The target was DNA-deoxyinosine glycosylase from Bacteroidota: MIEKHPFPPFVPKDCKILVIGSFPGKESTQAKREDDWFYGAKRNQFWKLLENVYNIELKTKDDKKNLFNKAKIGITDIIESCERKENSNSDSNLINKTYNSKLAEIIETNPIDKILFTSKGVKNEFCQHFKVPENVNLITLPSPSPIYRRMSFERKAEIYKIHFPKL

The starting binder was a nanobody, numbered sequentially along its chain: EVQLVESGGGLVQPGGSLRLSCTASGMIFSKSSMGWYRQAPGNQRELAATIFSTGRTYYADSVKGRFTISRDKNTVYLQMNSLKPEDTAVYYCHLRQLTPGGIIISYWGQGTQVTVSS

This is the structural model for those sequences.
């Protein structure tokens, strides 16, 4: 069964930083919630990490968009559609991938100087399918997935704080 | 093989004006942007202004309102007015383009010195 990405790229005016993930989990592709967005799965830590970094609440999709507009952060994923081989949210089970056709244009038409990848695997796959100028800084963030247990929430938050812009 | 040739730098008093130009030669695609980065001694190279393939312009806050970027085919211009000592830097022409194969490639000029000093 082909799964399609449920969210269009979000790219604020004069976007300086782009957050890139792989593809949303089944909870986001199969859940029917008006307020659902990137990293919307209940157990995902991404937004909780940013609440910690900025000392704010991010309850709604609009809260998240408002933060990213102010910080000039865009967000998208590298996969536009794919099939899921097992009943698992593991990226390794994604096959027959169609890559994000808008991603190169987003990077070319915005003053992006930093890309934040939400895992090493995403960065590696990005580099296999996309080429960007060397003056664009490519950073791997610790995975916001709760199953990534090599690192505590507090340590992840420290690393996120280093790479996310001050307001 | 893309080459960028800059001109127009020099020494100017505070409040003065300079006009930089840069001509790109070689294989230039329609999905290309041209702009100017600058690097003061001891600092990282920073984006000052760019004009994207769509015609949209971007200016860093430090130059907004004083600098104007424009482009005619493969030549980009930077009109710099009301120059300040903190504008002193080497200014690098930059071309960035999206190839038909989906690859983004950058090219850099050699840089032209702009010095704002009394």
């Amino acid at each position: 069964m082909i799964e399609k990405h449920p969210f269009p790229p979000f790219v604020p005016k004069d976007c300086k930083i782009l957050v890139i993930g792989s593809f949303p989990g089944k909870e986001s592709t199969q859940a029917k919630r008006e307020d659902d967005w990137f990293y919307g799965a209940k157990r995902n830590q991404f937004w909780k990490l940013l609440e910690n970094v900025y000392n704010i609440e991010l309850k709604t999709k609009d809260d998240k968009k408002n933060l990213f507009n102010k910080a000039k952060i865009g967000i998208t994923d590298i996969i536009e559609s794919c099939e899921r081989k097992e009943n698992s949210n593991s990226d390794s089970n994604l096959i027959n991938k169609t890559y994000n056709s808008k991603l190169a244009e987003i990077i070319e038409t915005n003053p992006i100087d930093k890309i934040l990848f939400t895992s090493k695997g995403v960065k590696n796959e990005f580099c296999q399918h996309f080429k960007v100028p060397e003056n664009v800084n490519l950073i791997t963030l610790p995975s916001p997935s709760p199953i990534y247990r090599r690192m505590s929430f507090e340590r992840k938050a420290e690393i996120y704080k280093i790479h996310f812009p001050k307001l | 093989e893309v080459q960028l040739v800059e001109s127009g730098g020099g020494l100017v008093q505070p409040g003065g004006s300079l006009r930089l130009s840069c001509t790109a030669s070689g294989m230039i695609f329609s999905k290309s942007s041209m702009g100017w980065y600058r690097q003061a001694p001891g600092n990282q190279r920073e984006l000052a202004a760019t004009i994207f393939s769509t015609g949209r312009t971007y200016y860093a806050d430090s130059v907004k309102g004083r600098f104007t970027i424009s482009r005619d085919k493969n030549t980009v211009y930077l009109q710099m007015n009301s120059l300040k000592p903190e504008d002193t830097a080497v200014y690098y022409c930059h071309l960035r383009q999206l190839t038909p194969g989906g690859i983004i490639i950058s090219y850099w000029g050699q840089g032209t010195q702009v010095t704002v000093s009394s």

All structures and outcomes described here were predicted by computation, and none was measured in an assay.

## Round 1: H94S

H94S replaced a CDR3 histidine that only grazed target Asn135. Benchmarked against the parent sequence, here the starting design, the variant ranked far lower for predicted binding. Ser94 made no persistent target contact, and so marginal a change in contacts did not explain the drop.

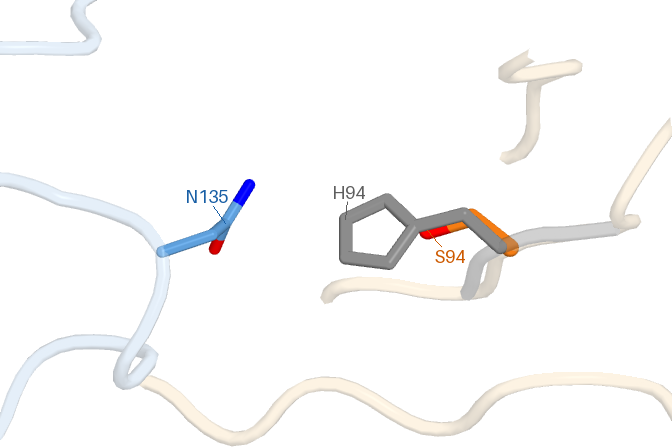
H94S beside target Asn135, with the old side chain gray, the new one orange and the target blue. These views use one predicted model apiece and draw its polar contacts as dashes; the description keeps to bonds found in a majority of the models.

## Round 2: F52L

F52L replaced the CDR2 phenylalanine that lay against target Thr109, Asn110 and Pro111. There was reason to expect much weaker binding than with the parent sequence. The variant could not be placed reliably on the target, suggesting that leucine, though hydrophobic, could not stand in for a broad, flat ring.

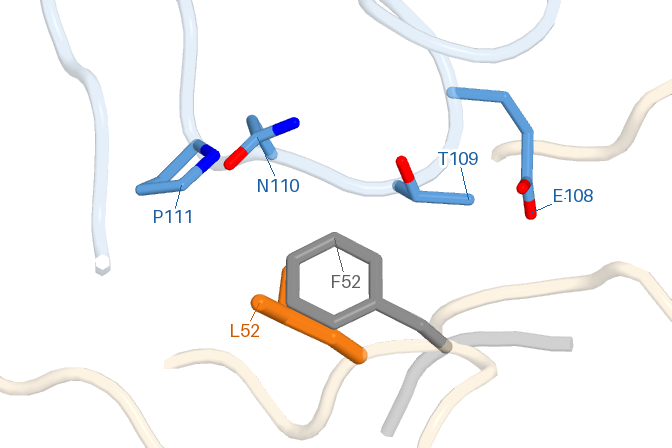
F52L with target Glu108, Thr109, Asn110 and Pro111.

## Round 3: S33T/S53D/I103Y

S33T/S53D/I103Y changed the CDR1 and CDR2 serines that hydrogen-bonded to target Glu108, and a CDR3 isoleucine resting on target Lys131. The set was predicted to underperform the parent sequence by a wide margin. No dependable binding geometry emerged. Binder Asp53 may have repelled the nearby glutamate, but its effect was not isolated.

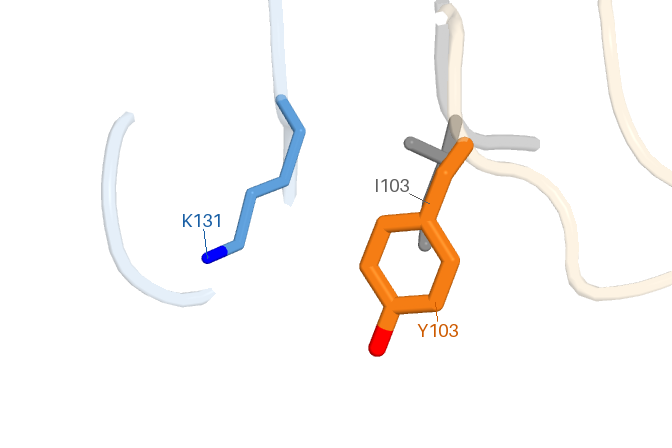
I103Y near target Lys131, with the variant overlaid on the earlier design's pose.

## Round 4: F52H/R56L/L98R

F52H/R56L/L98R altered the binder's Phe52 ring, CDR2 Arg56 and CDR3 Leu98. The arginine had formed a salt bridge with target Asp14 and a hydrogen bond to the target Thr109 backbone, while the leucine had touched target Ala104 and Glu108. The prediction was a large regression from the parent sequence. The complex was too uncertain to interpret, and no single replacement could be blamed.

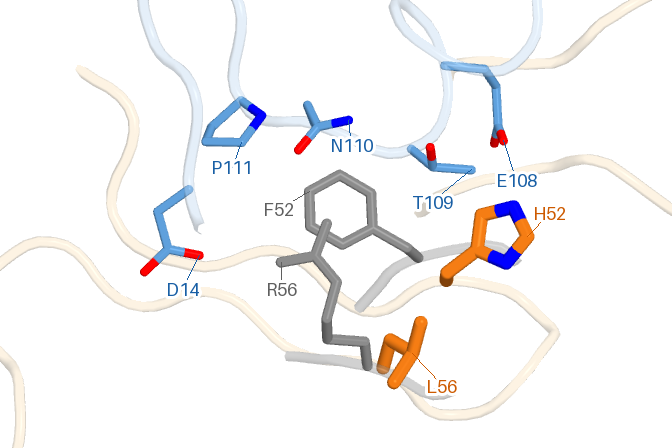
F52H and R56L overlaid on the earlier design's pose, with target Asp14 and Glu108 to Pro111.

## Round 5: F52S/R56N/I104V

F52S/R56N/I104V changed the same CDR2 pair and shortened CDR3 Ile104, which had contacted target Ala104, Ile107, Val132 and Pro133 and paired with the target Lys131 backbone. Against the parent sequence, the variant ranked far lower for predicted binding. Its placement was unresolved, possibly because the smaller side chains together gave up too much contact surface.

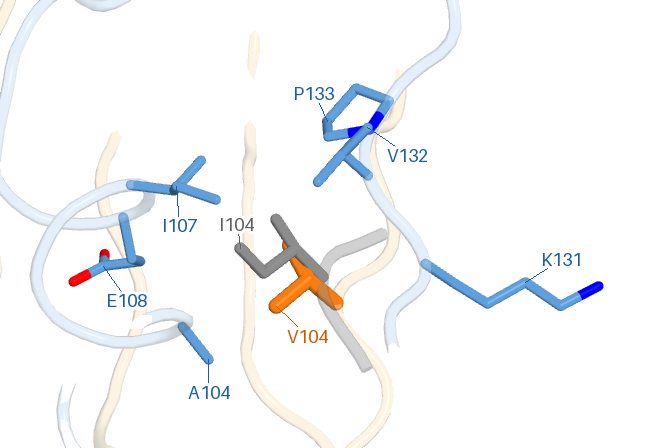
I104V overlaid on the earlier design's pose, among target residues including Ala104, Ile107 and Pro133.

## Round 6: T54N

T54N replaced a CDR2 threonine that just brushed target Thr109. There was reason to expect stronger binding, and the variant became the parent sequence. Asn54 settled against target Thr109, perhaps because its amide reached farther than the short, branched threonine.

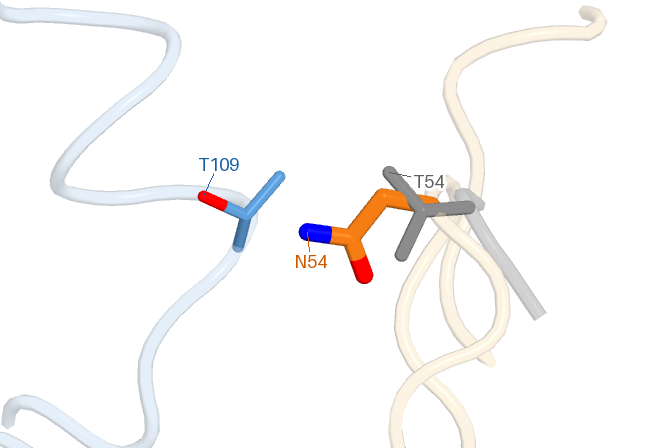
T54N beside target Thr109.

## Round 7: R56W

R56W removed the CDR2 arginine salt-bridged to target Asp14. In predicted binding, it underperformed the parent sequence. Trp56 found no lasting partner, and target Glu108 lost hydrogen bonds from binder Ser33 and packing from binder Arg96. A rigid, neutral ring probably suited this spot less than a flexible cation did.

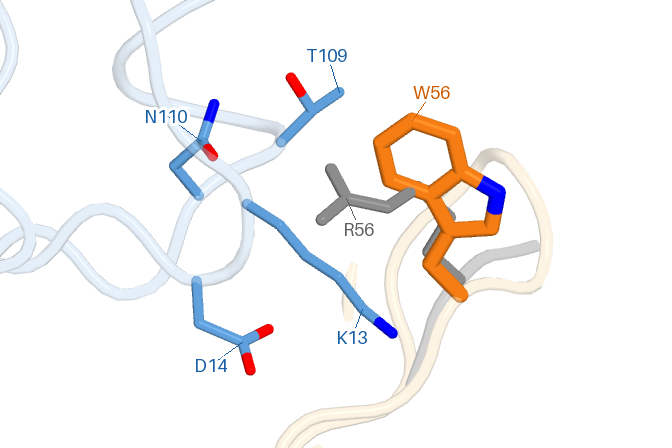
R56W with target Lys13, Asp14, Thr109 and Asn110.

## Round 8: G102R

G102R added a side chain to a CDR3 glycine that had scarcely reached target Ala104. The result was a predicted improvement on the parent sequence and was carried forward. Arg102 hydrogen-bonded to the target His129 backbone, lay against target Phe130 and paired backbone to backbone with target Lys131. Binder Leu98 also gained contact with target Glu108. Engaging more of the target apparently outweighed losing the salt bridge between binder Arg56 and target Asp14.

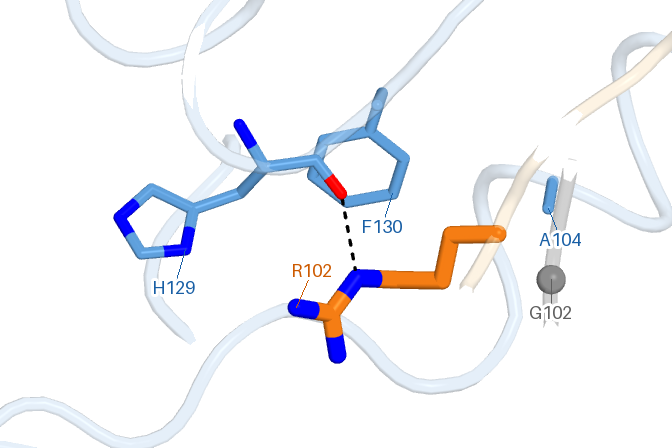
G102R with target Ala104, His129 and Phe130.

## Round 9: S33R

S33R enlarged the CDR1 serine that hydrogen-bonded to target Glu108 through both backbone and side chain. Benchmarked against the parent sequence, it ranked lower for predicted binding. Arg33 bonded to the target backbone at Glu108 and Asn110, and binder Arg56 and Arg96 gained salt bridges. However, binder Ser53 and Arg96 lost hydrogen bonds to target Glu108 and binder Asn54 lost its packing, suggesting that the bulk disturbed its neighbors.

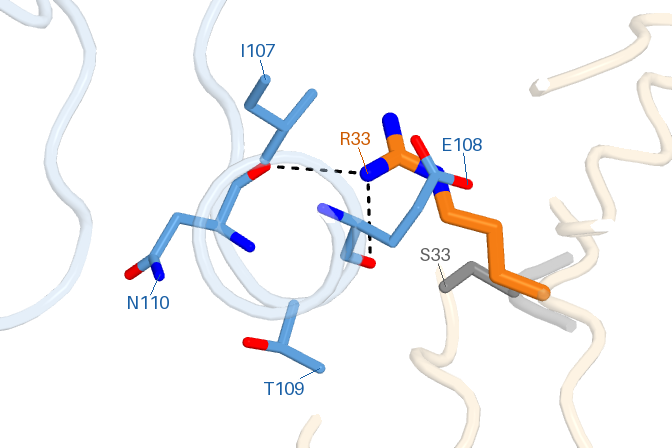
S33R with target Ile107 to Asn110.

## Round 10: S33Y

S33Y put an aromatic ring in place of the same serine at target Glu108. Binding was expected to be much weaker than that of the parent sequence. No reliable complex was obtained, consistent with a site that had room only for a small residue.

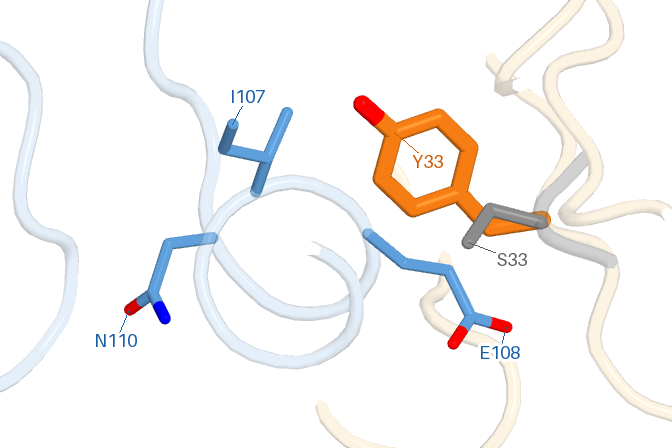
S33Y with target Ile107, Glu108 and Asn110.

## Round 11: T99V

T99V changed a CDR3 threonine with no persistent target contact. Its predicted binding roughly matched that of the parent sequence, which was kept. Val99 likewise did not engage the target, so exchanging a hydroxyl for a methyl probably mattered little.

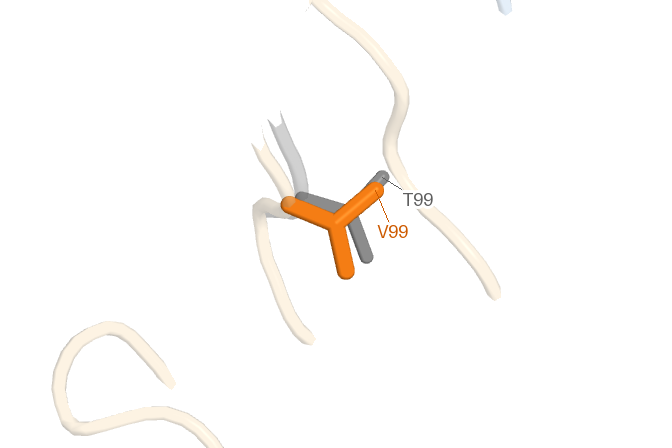
T99V, with no target residue near enough to be drawn.

## Round 12: Y58E

Y58E replaced the CDR2 tyrosine that rested on target Asp14 and Pro111. The computed outcome was a large regression from the parent sequence. The binder's position became uncertain, plausibly because glutamate removed the ring packing and brought a negative charge near the target aspartate.

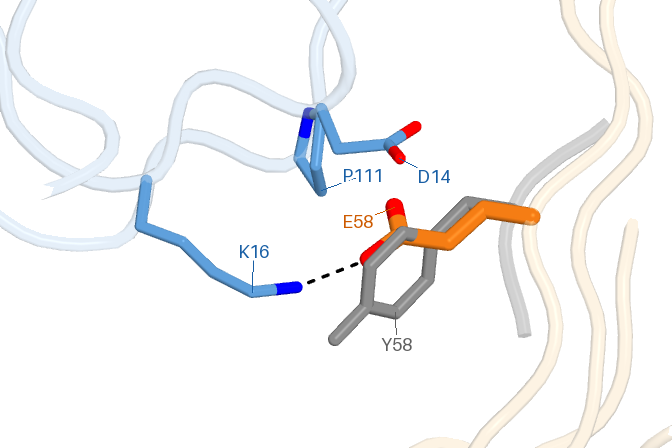
Y58E with target Asp14, Lys16 and Pro111.

## Round 13: P100G/G101L/I104L

P100G/G101L/I104L altered CDR3, where Pro100 had no regular partner, Gly101 grazed target His129, and Ile104 contacted target Ala104, Ile107, Glu108, Val132 and Pro133. The variant ranked above the parent sequence for predicted binding and succeeded it.

Leu101 lay against target Ser101, whereas Gly100 made no lasting contact. Leu104 kept the packing on target Ile107, Glu108 and Pro133 and the backbone pairing with target Lys131. Elsewhere in the binder, Ser53 added a backbone hydrogen bond to target Glu108, Arg56 regained its salt bridge, and Leu98 reached target Glu105. The loop may have seated better, although no replacement could be credited alone.

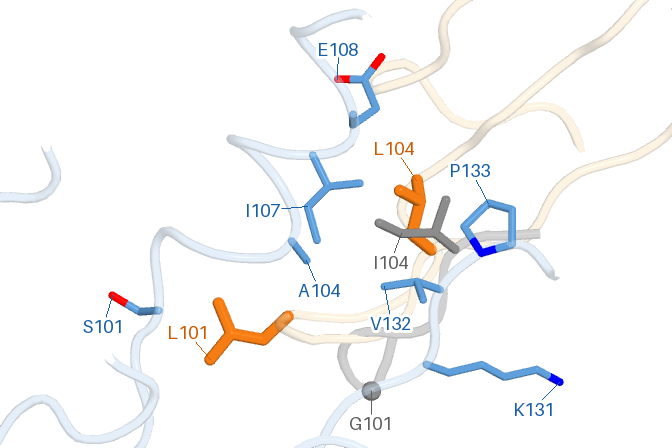
I104L and G101L among target residues including Ser101, Ile107, Glu108 and Pro133.

## Round 14: K31R

K31R exchanged the CDR1 lysine that formed a salt bridge with target Glu105. There was reason to expect about the same binding, and the parent sequence was retained. Arg31 held no stable target contact, implying that the bridge had contributed little.

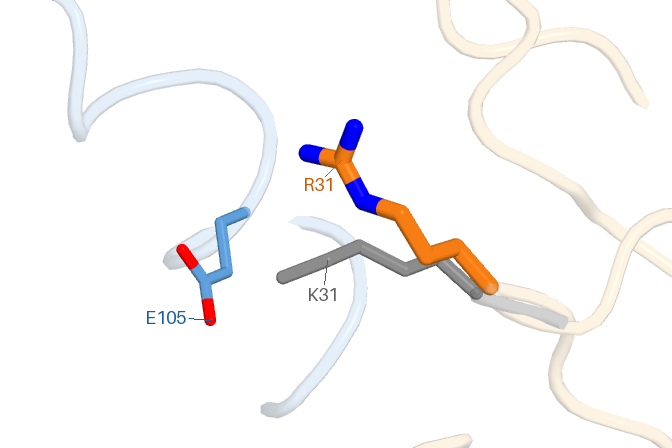
K31R beside target Glu105.

## Round 15: S33N/F52P/S53N

S33N/F52P/S53N replaced both binder serines bonded to target Glu108 and the ring covering target Thr109 to Pro111. The set was predicted to fall far short of the parent sequence. Asn33 still bonded to target Glu108, joined by the binder Ser32 backbone, but Pro52 only skimmed target Thr109 and Asn53 had no consistent partner. Binder Asn54 and Arg56 also lost contacts, suggesting that the replacements together loosened CDR2.

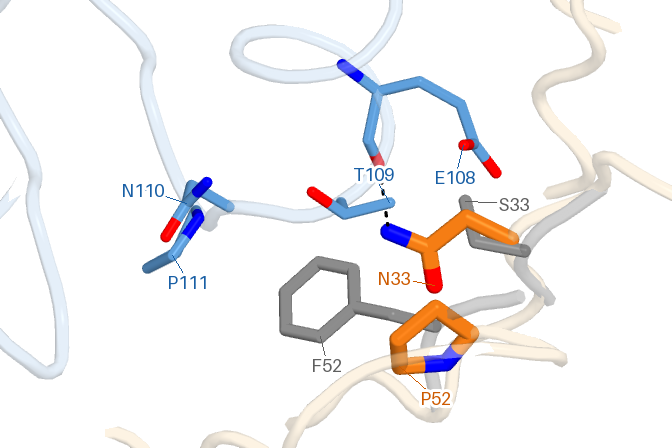
S33N and F52P with target Glu108 to Pro111.

## Round 16: F52K

F52K substituted a flexible, charged chain for the CDR2 ring on target Thr109, Asn110 and Pro111. This was a large predicted regression from the parent sequence. Lys52 touched target Thr109 and bonded to the target Asn110 backbone, but neither it nor framework Leu47 covered target Pro111. Binder Ser33 and Ser53 also lost hydrogen bonds to target Glu108, so the ring probably supported the surrounding contacts.

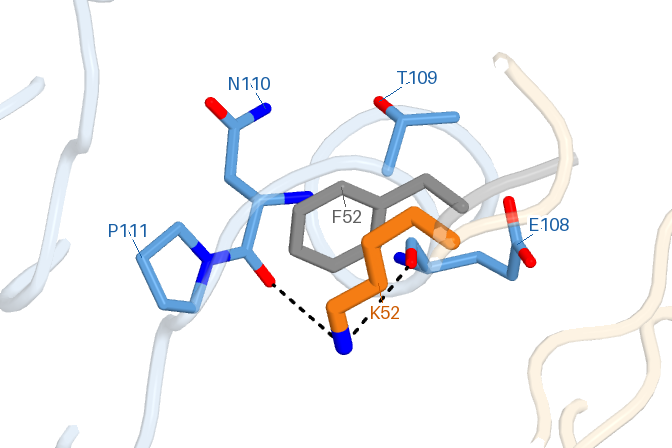
F52K with target Glu108 to Pro111.

## Round 17: S53N

S53N changed only the CDR2 serine whose backbone and hydroxyl bonded to target Glu108. Compared with the parent sequence, it ranked lower for predicted binding. Asn53 merely brushed target Glu108 and Thr109, and binder Leu98 and Leu101 lost packing. The longer amide likely could not reproduce serine's bonding geometry.

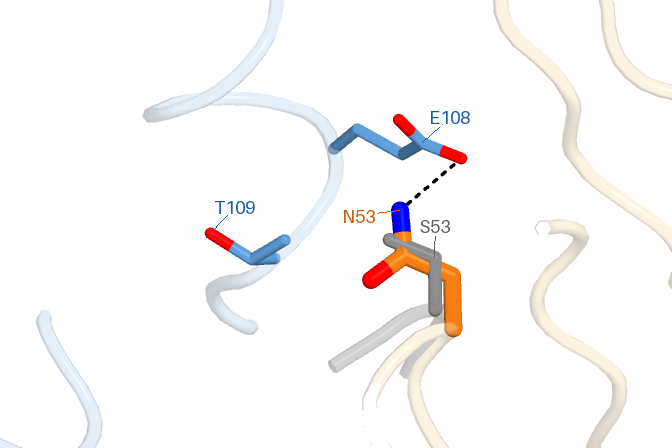
S53N with target Glu108 and Thr109.

## Round 18: L104R

L104R replaced the CDR3 leucine that sat against target Ile107, Glu108 and Pro133 and paired with the target Lys131 backbone. There was reason to expect much weaker binding than with the parent sequence. No trustworthy arrangement emerged, perhaps because a long, charged side chain fitted poorly into this largely nonpolar patch.

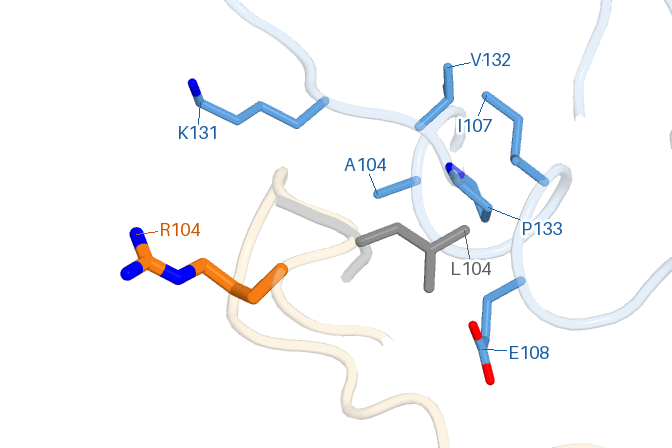
L104R among target residues including Ile107, Glu108, Lys131 and Pro133.

## Final design and target preferences

The best design carried T54N/P100G/G101L/G102R/I104L and ranked far above the start for predicted binding, with a confidently modelled interface.

Its sequence was: EVQLVESGGGLVQPGGSLRLSCTASGMIFSKSSMGWYRQAPGNQRELAATIFSNGRTYYADSVKGRFTISRDKNTVYLQMNSLKPEDTAVYYCHLRQLTGLRILISYWGQGTQVTVSS

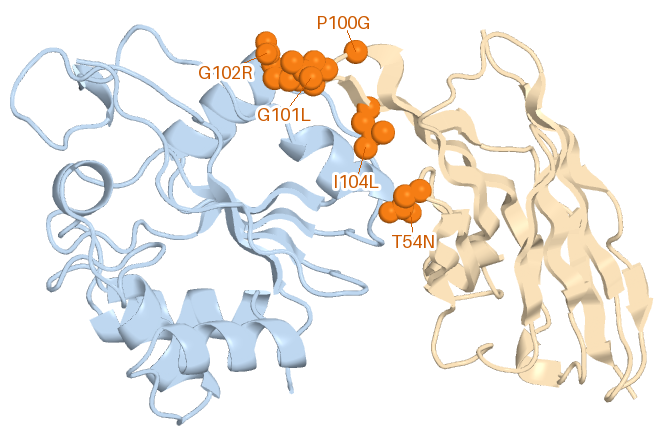
The final complex, with the target pale blue, the binder pale orange and the side chains that differ from the start as orange spheres.

The predictions favored a binder that gripped the target's helix end and adjoining loop, from Glu108 to Pro111. On the binder, this meant small serines at 33 and 53 to hydrogen-bond to the glutamate, aromatic rings at 52 and 58 over the proline, asparagine at 54 against target Thr109, and arginine at 56 near target Asp14. Binder Arg96 bonded to the target backbone in the same region but was never varied.

In CDR3, the predictions favored arginine at 102, reaching target His129 to Lys131, and an aliphatic residue at 104, with Gly100, Leu101 and Leu104 supported only as a set. Binder positions 31 and 99 tolerated conservative replacements. The changes they disfavored in the binder were larger residues at 33 or 53, loss of the ring at 52, tryptophan at 56, glutamate at 58, arginine at 104 and, for reasons the contacts left open, serine at 94.